Mutating a helical minibinder against a Brachyspira DUF3221 protein

The target was a DUF3221 domain-containing protein from Brachyspira, possibly just one domain of it. The binding site lay almost entirely on beta strands, where nonpolar side chains sat among charged and polar ones.

Target sequence: MKKLIKPFLTIFILISLIACNNTLNKVKGKTYANEQSASIVAFKGKIAYLMMGGMEIGEVELAAKYKNKLVYVKENIDYYYVFILEGNTLYGRYMPLYQIGYIGGIKNIEIDDSFIPLKLVK

Starting binder, 71 residues: MSAEERRETFLKWMKRLLKKNKKAAKYGSKEEKKKAKKALKLLTILVAIVFDVDEDDEELHKFLDEYAEED

In silico complex, binder last:
Amino acid sequence: MKKLIKPFLTIFILISLIACNNTLNKVKGKTYANEQSASIVAFKGKIAYLMMGGMEIGEVELAAKYKNKLVYVKENIDYYYVFILEGNTLYGRYMPLYQIGYIGGIKNIEIDDSFIPLKLVK
Amino acid sequence: MSAEERRETFLKWMKRLLKKNKKAAKYGSKEEKKKAKKALKLLTILVAIVFDVDEDDEELHKFLDEYAEED
């Protein structure tokens, strides 16, 4: 009983980790862009470089992550920069600081028409 | 579109942005020059990341200067 449960639970946990996982690692070293929306994000890890909606935001820092969702911030800017990875498309938007608190946090952010689809450059 | 085609499209777009901001940095108002210099720094970092080189790499800066001067 103990031997059978332990291997099975380990396999289940490993599958869950692969499925839920390493979004920060998946985007690390990659650049996503959408020319029509004048938007580029280049990930170095916890640091990223961002132009969004034609705005030259510059260096942003990871503030939160949850499953396939990453939130970056910049000092002295009252916006969150939200990225959601689905397959090979990175969906990005910005939102005011107060809006994430109002909706109950990063876990409740869902892709909608306000998101810009960004495609892998490299 | 292939990854190579997306990279080529990205670089053509960077060329337009580099040209625009170099012109603004040279001929713009005080505020336009300030914004353009920030934009040029960011664009250099973005291209450096795509090429996997340091932003202060001398060959990168030489490439960007020559690339922005092409028509």
């Amino acid at each position: 009983m103990k031997k059978l449960i332990k291997p099975f639970l380990t396999i289940f946990i490993l599958i869950s980790l692969i499925a839920c996982n390493n979004t920060l690692n998946k985007v690390k070293g990659k650049t996503y862009a959408n020319e029509q929306s004048a938007s580029i994000v280049a990930f170095k890890g916890k640091i990223a470089y961002l132009m969004m909606g034609g705005m030259e935001i510059g260096e942003v820092e990871l503030a939160a992550k949850y499953k396939n969702k990453l939130v970056y911030v910049k000092e002295n800017i009252d916006y969150y920069y939200v990225f959601i990875l689905e397959g090979n498309t990175l969906y990005g938007r910005y939102m005011p600081l107060y809006q994430i608190g109002y909706i109950g946090g990063i876990k409740n952010i869902e892709i909608d028409d306000s998101f810009i689809p960004l495609k892998l450059v490299k | 579109m292939s990854a190579e085609e997306r990279r080529e499209t990205f670089l053509k777009w960077m060329k337009r942005l580099l040209k625009k901001n170099k012109k603004a940095a040279k001929y713009g108002s005080k505020e336009e020059k300030k914004k353009a210099k920030k934009a040029l720094k960011l664009l250099t970092i973005l291209v450096a990341i795509v090429f996997d080189v340091d932003e202060d790499d001398e060959e990168l800066h030489k490439f960007l200067d020559e690339y922005a001067e092409e028509d």

All structures and binding effects described here were computed, not measured. Helix 1 of the binder faced target residues including Glu35, Ile40 and Val121, while helix 2 lay across the target's Ile40, Ala42, Tyr49 and Glu56. Each round mutated the parent sequence, meaning the best design up to that point, and compared the variant with it.

Round 1 tested R6L in helix 1, where the binder's Arg6 only grazed target Leu120. The variant's predicted affinity came out far behind that of the parent sequence, and no reliable binding arrangement emerged. So faint an original contact did not explain so large a loss.

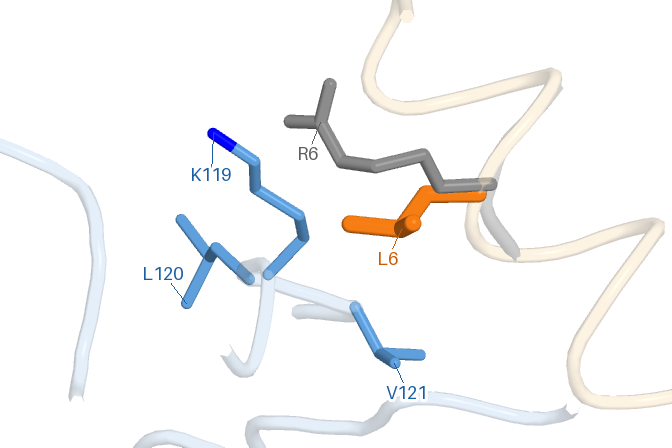
R6L laid onto the parent's pose near target Lys119, Leu120 and Val121, with the old side chain gray, the new one orange and target residues blue. Here and below, any dashes link polar atoms that lie close in one sampled model; the text counts only contacts that most of the models share.

Round 2 made L42F in helix 2, replacing a leucine that rested against target Tyr49, Glu56 and Gly58. In the prediction, L42F appeared to impair binding. The mutant could not be placed with confidence, but a rigid ring may have fitted poorly where the leucine lay close to the strand.

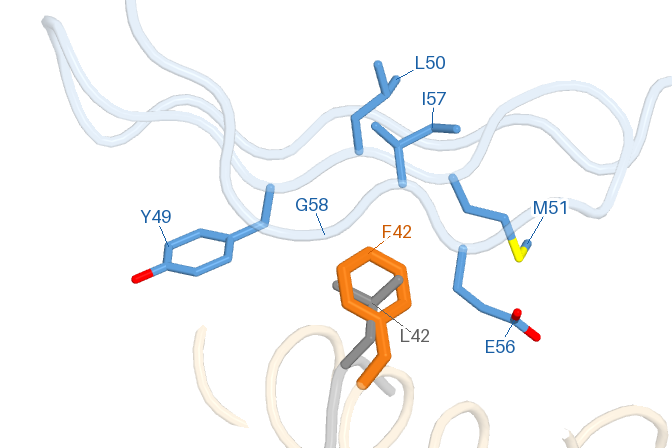
L42F beside target Tyr49, Glu56 and Gly58.

Round 3 introduced L46F, also in helix 2, where the leucine touched target Ile40 and Tyr49. The mutant was expected to bind far more avidly than the parent sequence, and it became the new parent. Phe46 kept both contacts and also reached target Ala42, Leu50 and Met51. Elsewhere, binder Arg7 met target Lys122, and binder Phe10 met target Ala33. The broad ring probably covered a nonpolar patch that leucine had only partly filled. The same substitution thus had opposite predicted effects one helical turn apart.

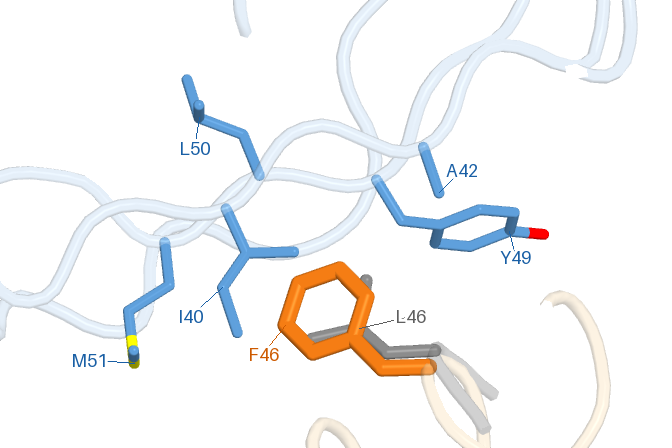
L46F among target Ile40, Ala42, Tyr49, Leu50 and Met51.

Round 4 tried A3E near the start of helix 1, where the alanine just brushed target Val121. Predicted affinity after A3E stood above that of the parent sequence, and the mutation was carried forward. Glu3 lay against target Lys122, binder Arg6 settled onto target Leu120, and binder Asp52 formed a salt bridge with that same lysine. A longer, negatively charged side chain plausibly suited the positive lysine, although Glu3 itself made no modelled salt bridge.

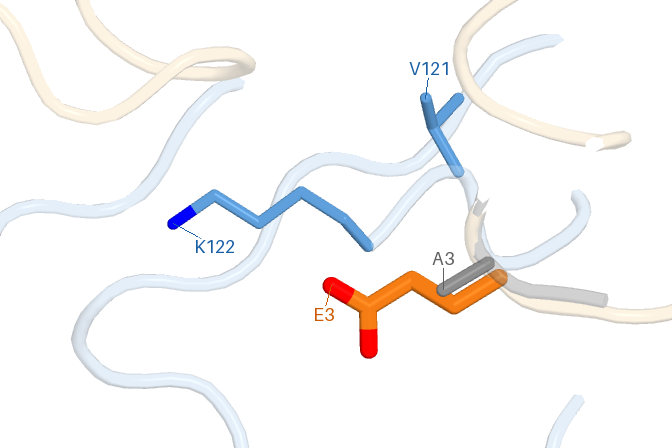
A3E beside target Val121 and Lys122.

Round 5 applied R6L to the updated parent, in which Arg6 lay along target Leu120 and Val121 and hydrogen-bonded to their backbone. The variant's computed affinity came out far behind, with no dependable pose. Leucine can offer nonpolar contact, but its side chain cannot donate hydrogen bonds, so the mutation probably removed a tether to the target's last strand.

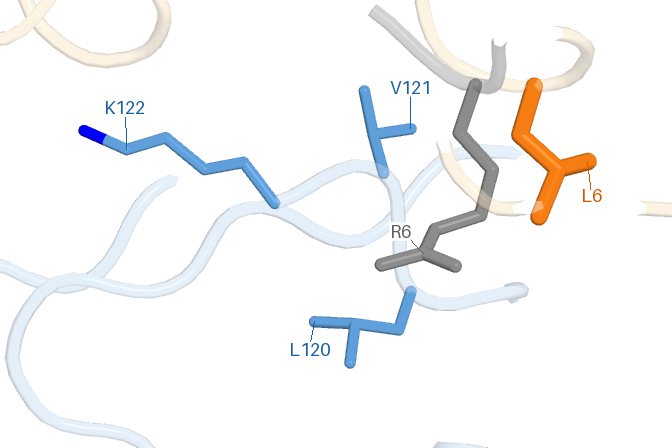
R6L beside target Leu120, Val121 and Lys122.

Round 6 combined R6K and F46W. Binder Arg6 held the backbone of target Leu120 and Val121, while binder Phe46 covered the patch around target Ile40 and Tyr49. Together the mutations appeared to impair predicted binding severely, and the binder's placement became uncertain. Lysine may have failed to reproduce arginine's hydrogen bonds, or tryptophan may have been too large, but this round could not separate the two.

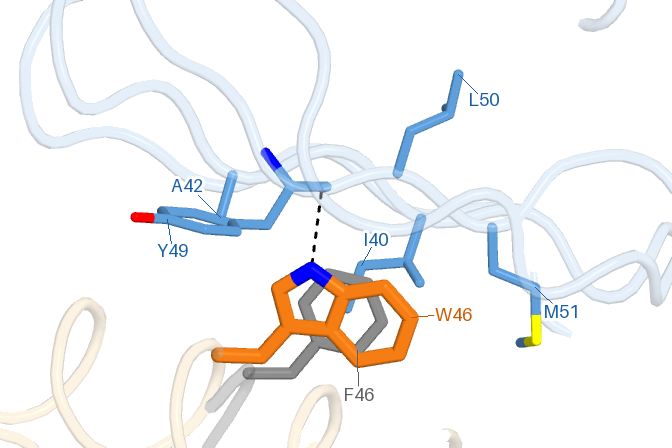
F46W among target Ile40, Ala42, Tyr49, Leu50 and Met51.

Round 7 made R7W in helix 1, at an arginine that leaned on target Lys122. The mutant was expected to bind much less avidly than the parent sequence. Trp7 still touched the lysine, but binder Glu3 no longer did, and binder Arg6 lost both its packing against target Leu120 and its hydrogen bond to target Val121. The bulky ring seemed to keep its own contact at its neighbours' expense.

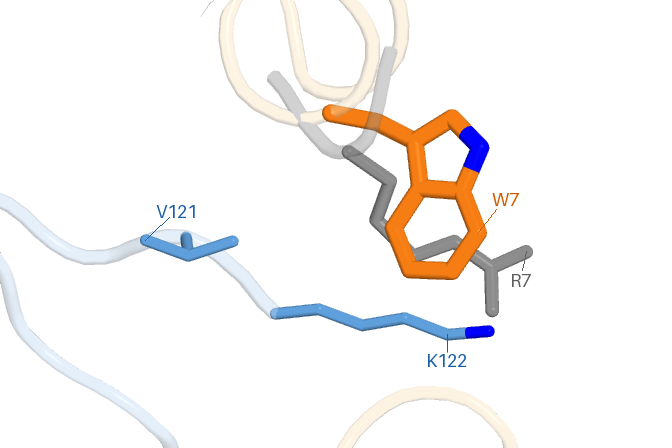
R7W beside target Val121 and Lys122.

Round 8 tested M14F, further along helix 1, where the methionine contacted target Ile40. Modelled affinity after M14F stood far below that of the parent sequence, and no trustworthy complex was obtained. Binder Phe10, Trp13 and Phe46 already surrounded that isoleucine, perhaps leaving no room for another ring.

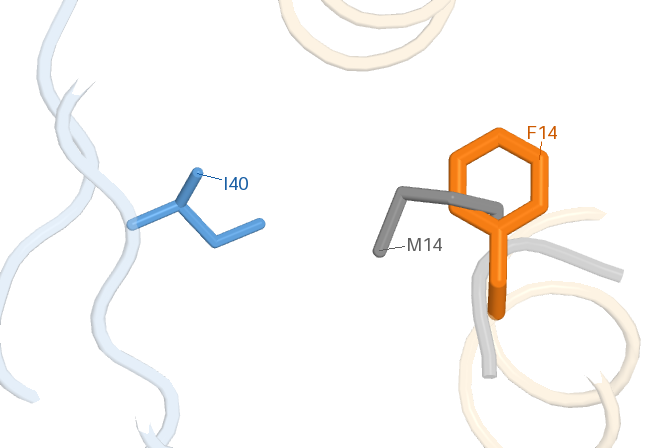
M14F laid onto the parent's pose beside target Ile40.

Round 9 paired R6K with K38M. Binder Arg6 bonded to the backbone of target Leu120 and Val121, whereas Lys38 in helix 2 scarcely reached target Glu56. Set against the parent sequence, the variant came out far behind in predicted affinity and had no well-defined pose. R6K was the likelier cause, since the arginine had more to lose, though it was never tested alone.

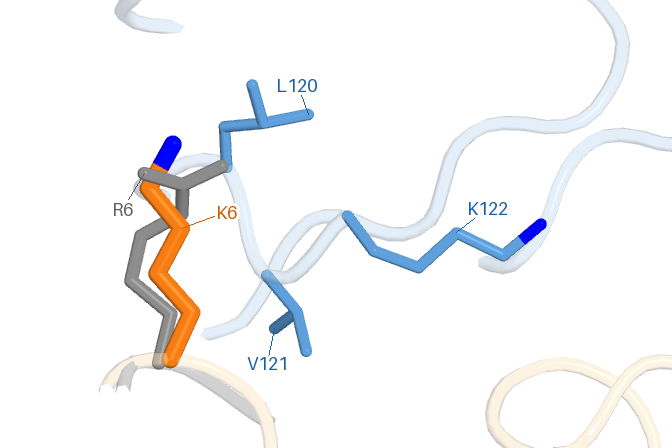
R6K laid onto the parent's pose near target Leu120, Val121 and Lys122.

Round 10 introduced R16P and F46T. Arg16 in helix 1 formed a salt bridge with target Glu35, and binder Phe46 spanned target Ile40, Ala42, Tyr49, Leu50 and Met51. The pair appeared to weaken modelled binding greatly, leaving no contacts that could be trusted. Either mutation could have been responsible: proline removes the charge and tends to break helices, while threonine is small and polar for so broad a nonpolar patch.

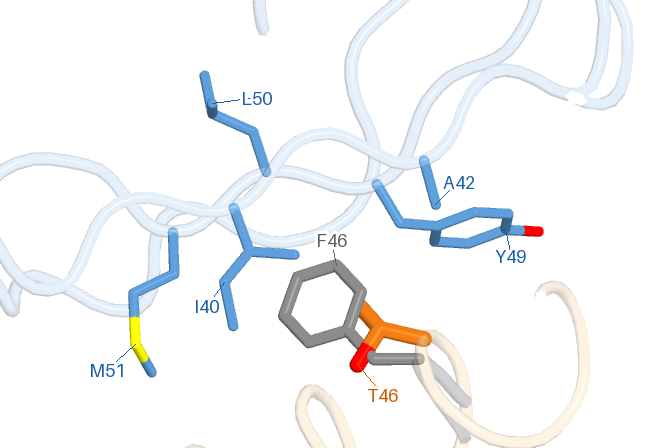
F46T among target Ile40, Ala42, Tyr49, Leu50 and Met51.

Round 11 made W13E and R16K in helix 1. The tryptophan lay across target Asn34, Glu35, Ala38, Ile40 and Met51, and the arginine paired with that glutamate. The double mutant was predicted to bind far less avidly than the parent sequence and could not be positioned reliably. Lysine preserved the positive charge, so suspicion fell mainly on exchanging a large ring for an acid beside target Glu35, although neither mutation was isolated.

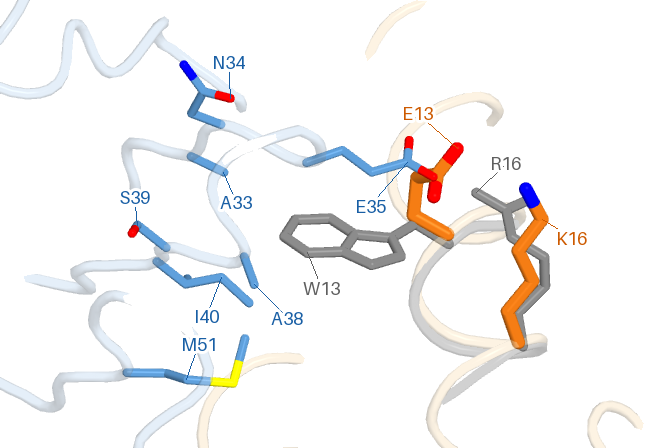
W13E and R16K laid onto the parent's pose near target Asn34, Glu35, Ala38, Ile40 and Met51.

Round 12 tried F10M in helix 1, where the phenylalanine bridged target Ala33, Ile40 and Val121. Computed affinity after F10M stood far below that of the parent sequence, and the binding geometry was unresolved. Methionine is also nonpolar, which suggested that this spot needed the flat, rigid shape of the ring as well.

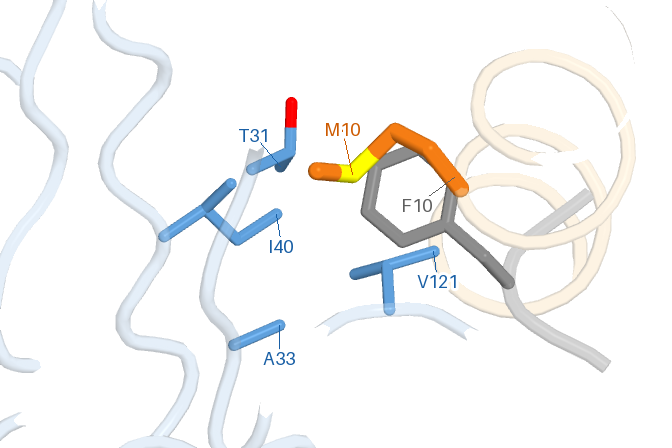
F10M among target Thr31, Ala33, Ile40 and Val121.

Round 13 combined R7I and M14I, at binder positions that touched target Lys122 and Ile40, respectively. The pair appeared to improve predicted binding, and both mutations entered the parent sequence. Ile7 stayed against target Lys122, while Ile14 only skimmed target Ile40. Binder Val50 gained a backbone hydrogen bond to target Lys122 but lost contact with target Val121, and binder Asp52 gave up its salt bridge. Ile7 may have removed repulsion with the lysine without tryptophan's bulk, and Ile14 may have avoided the crowding suspected for phenylalanine. Neither could be credited alone.

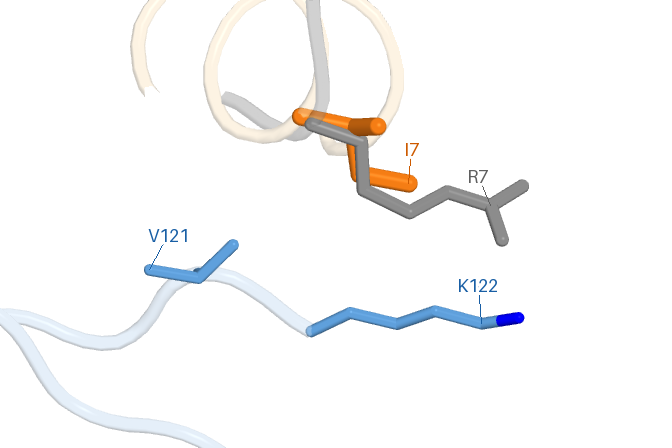
R7I beside target Val121 and Lys122.

Round 14 tested W13R, replacing the binder ring that covered target Asn34, Glu35, Ala38, Ile40 and Met51. The variant's predicted affinity came out far behind that of the parent sequence, with no convincing bound arrangement. A positive charge might have seemed a match for target Glu35, but variants with either charge here fared badly, suggesting that the ring's broad surface was what mattered.

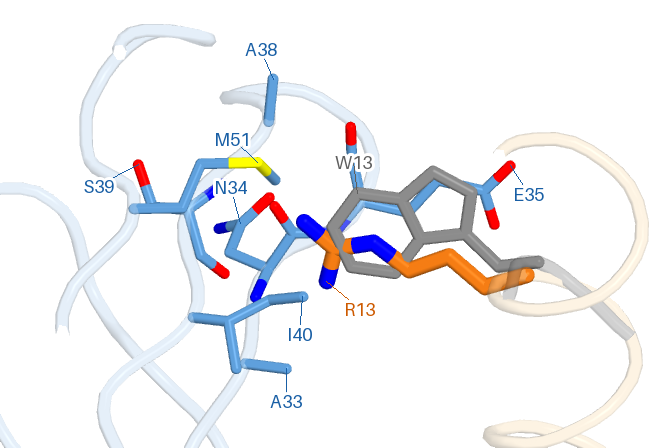
W13R laid onto the parent's pose near target Asn34, Glu35, Ala38, Ile40 and Met51.

Round 15 made K38S in helix 2, at a lysine that had no consistent contact with the target in this parent. K38S appeared to have essentially no effect on predicted binding, and the parent sequence was retained. Serine formed no lasting contact either, so the position probably contributed little. That fitted the suspicion that R6K had caused the loss in round 9.

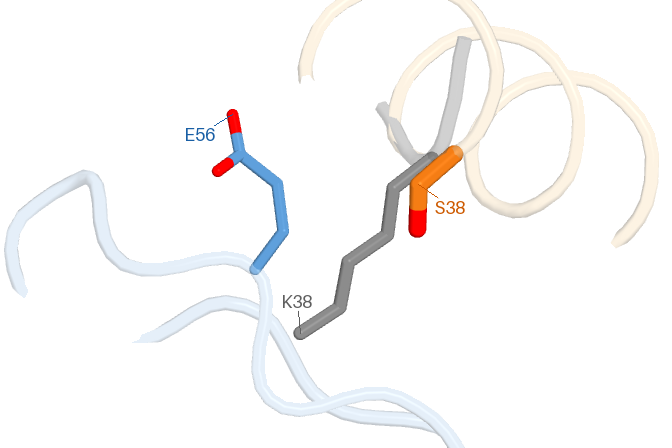
K38S near target Glu56.

Round 16 introduced I49W in helix 2, where the isoleucine nestled among target Ala42, Lys44 and Tyr49. The mutant was expected to bind far less avidly than the parent sequence. Trp49 kept only the lysine contact, and the binder shifted on the target. Binder Lys35 lost its salt bridge to target Glu56, binder Ala39 left that same glutamate, and binder Val50 came away from target Thr31. The oversized ring probably levered helix 2 out of position.

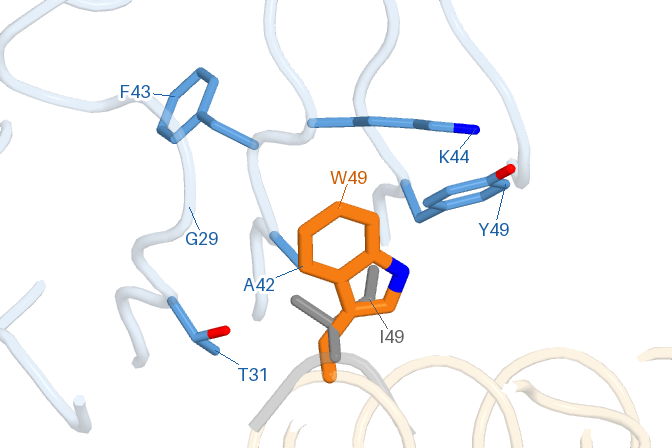
I49W near target Thr31, Ala42, Lys44 and Tyr49.

The best design overall was the one from round 13, carrying A3E, R7I, M14I and L46F. Its predicted binding ranked far above that of the starting binder, and its interface was modelled with confidence.

Final binder: MSEEERIETFLKWIKRLLKKNKKAAKYGSKEEKKKAKKALKLLTIFVAIVFDVDEDDEELHKFLDEYAEED

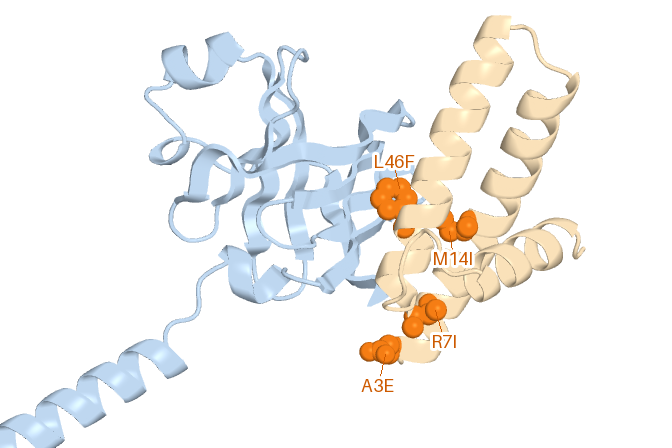
The whole final complex, with the target pale blue, the binder pale orange and the side chains that differ from the start shown as orange spheres.

Against this target, the predictions favored an aromatic core of binder Phe10, Trp13 and Phe46 gathered around target Ile40. Binder position 46 did better with phenylalanine than leucine, position 10 did better with phenylalanine than methionine, and position 13 preferred tryptophan to a charged side chain. At the target's last strand, they favored binder Arg6 for its hydrogen bonds to the backbone, and binder Glu3 beside target Lys122. Isoleucines at binder positions 7 and 14 were favored as a pair. Salt bridges from binder Arg16 and Lys35 to target Glu35 and Glu56, respectively, flanked the core, though their separate worth was untested.

Around that core, the predictions favored moderate aliphatic side chains, notably binder Leu42 and Ile49 against target Tyr49, while binder position 38 accepted lysine or serine alike. The changes they argued against were giving up Arg6, replacing the core rings, and putting bulky aromatics at binder positions 7, 14, 42 or 49.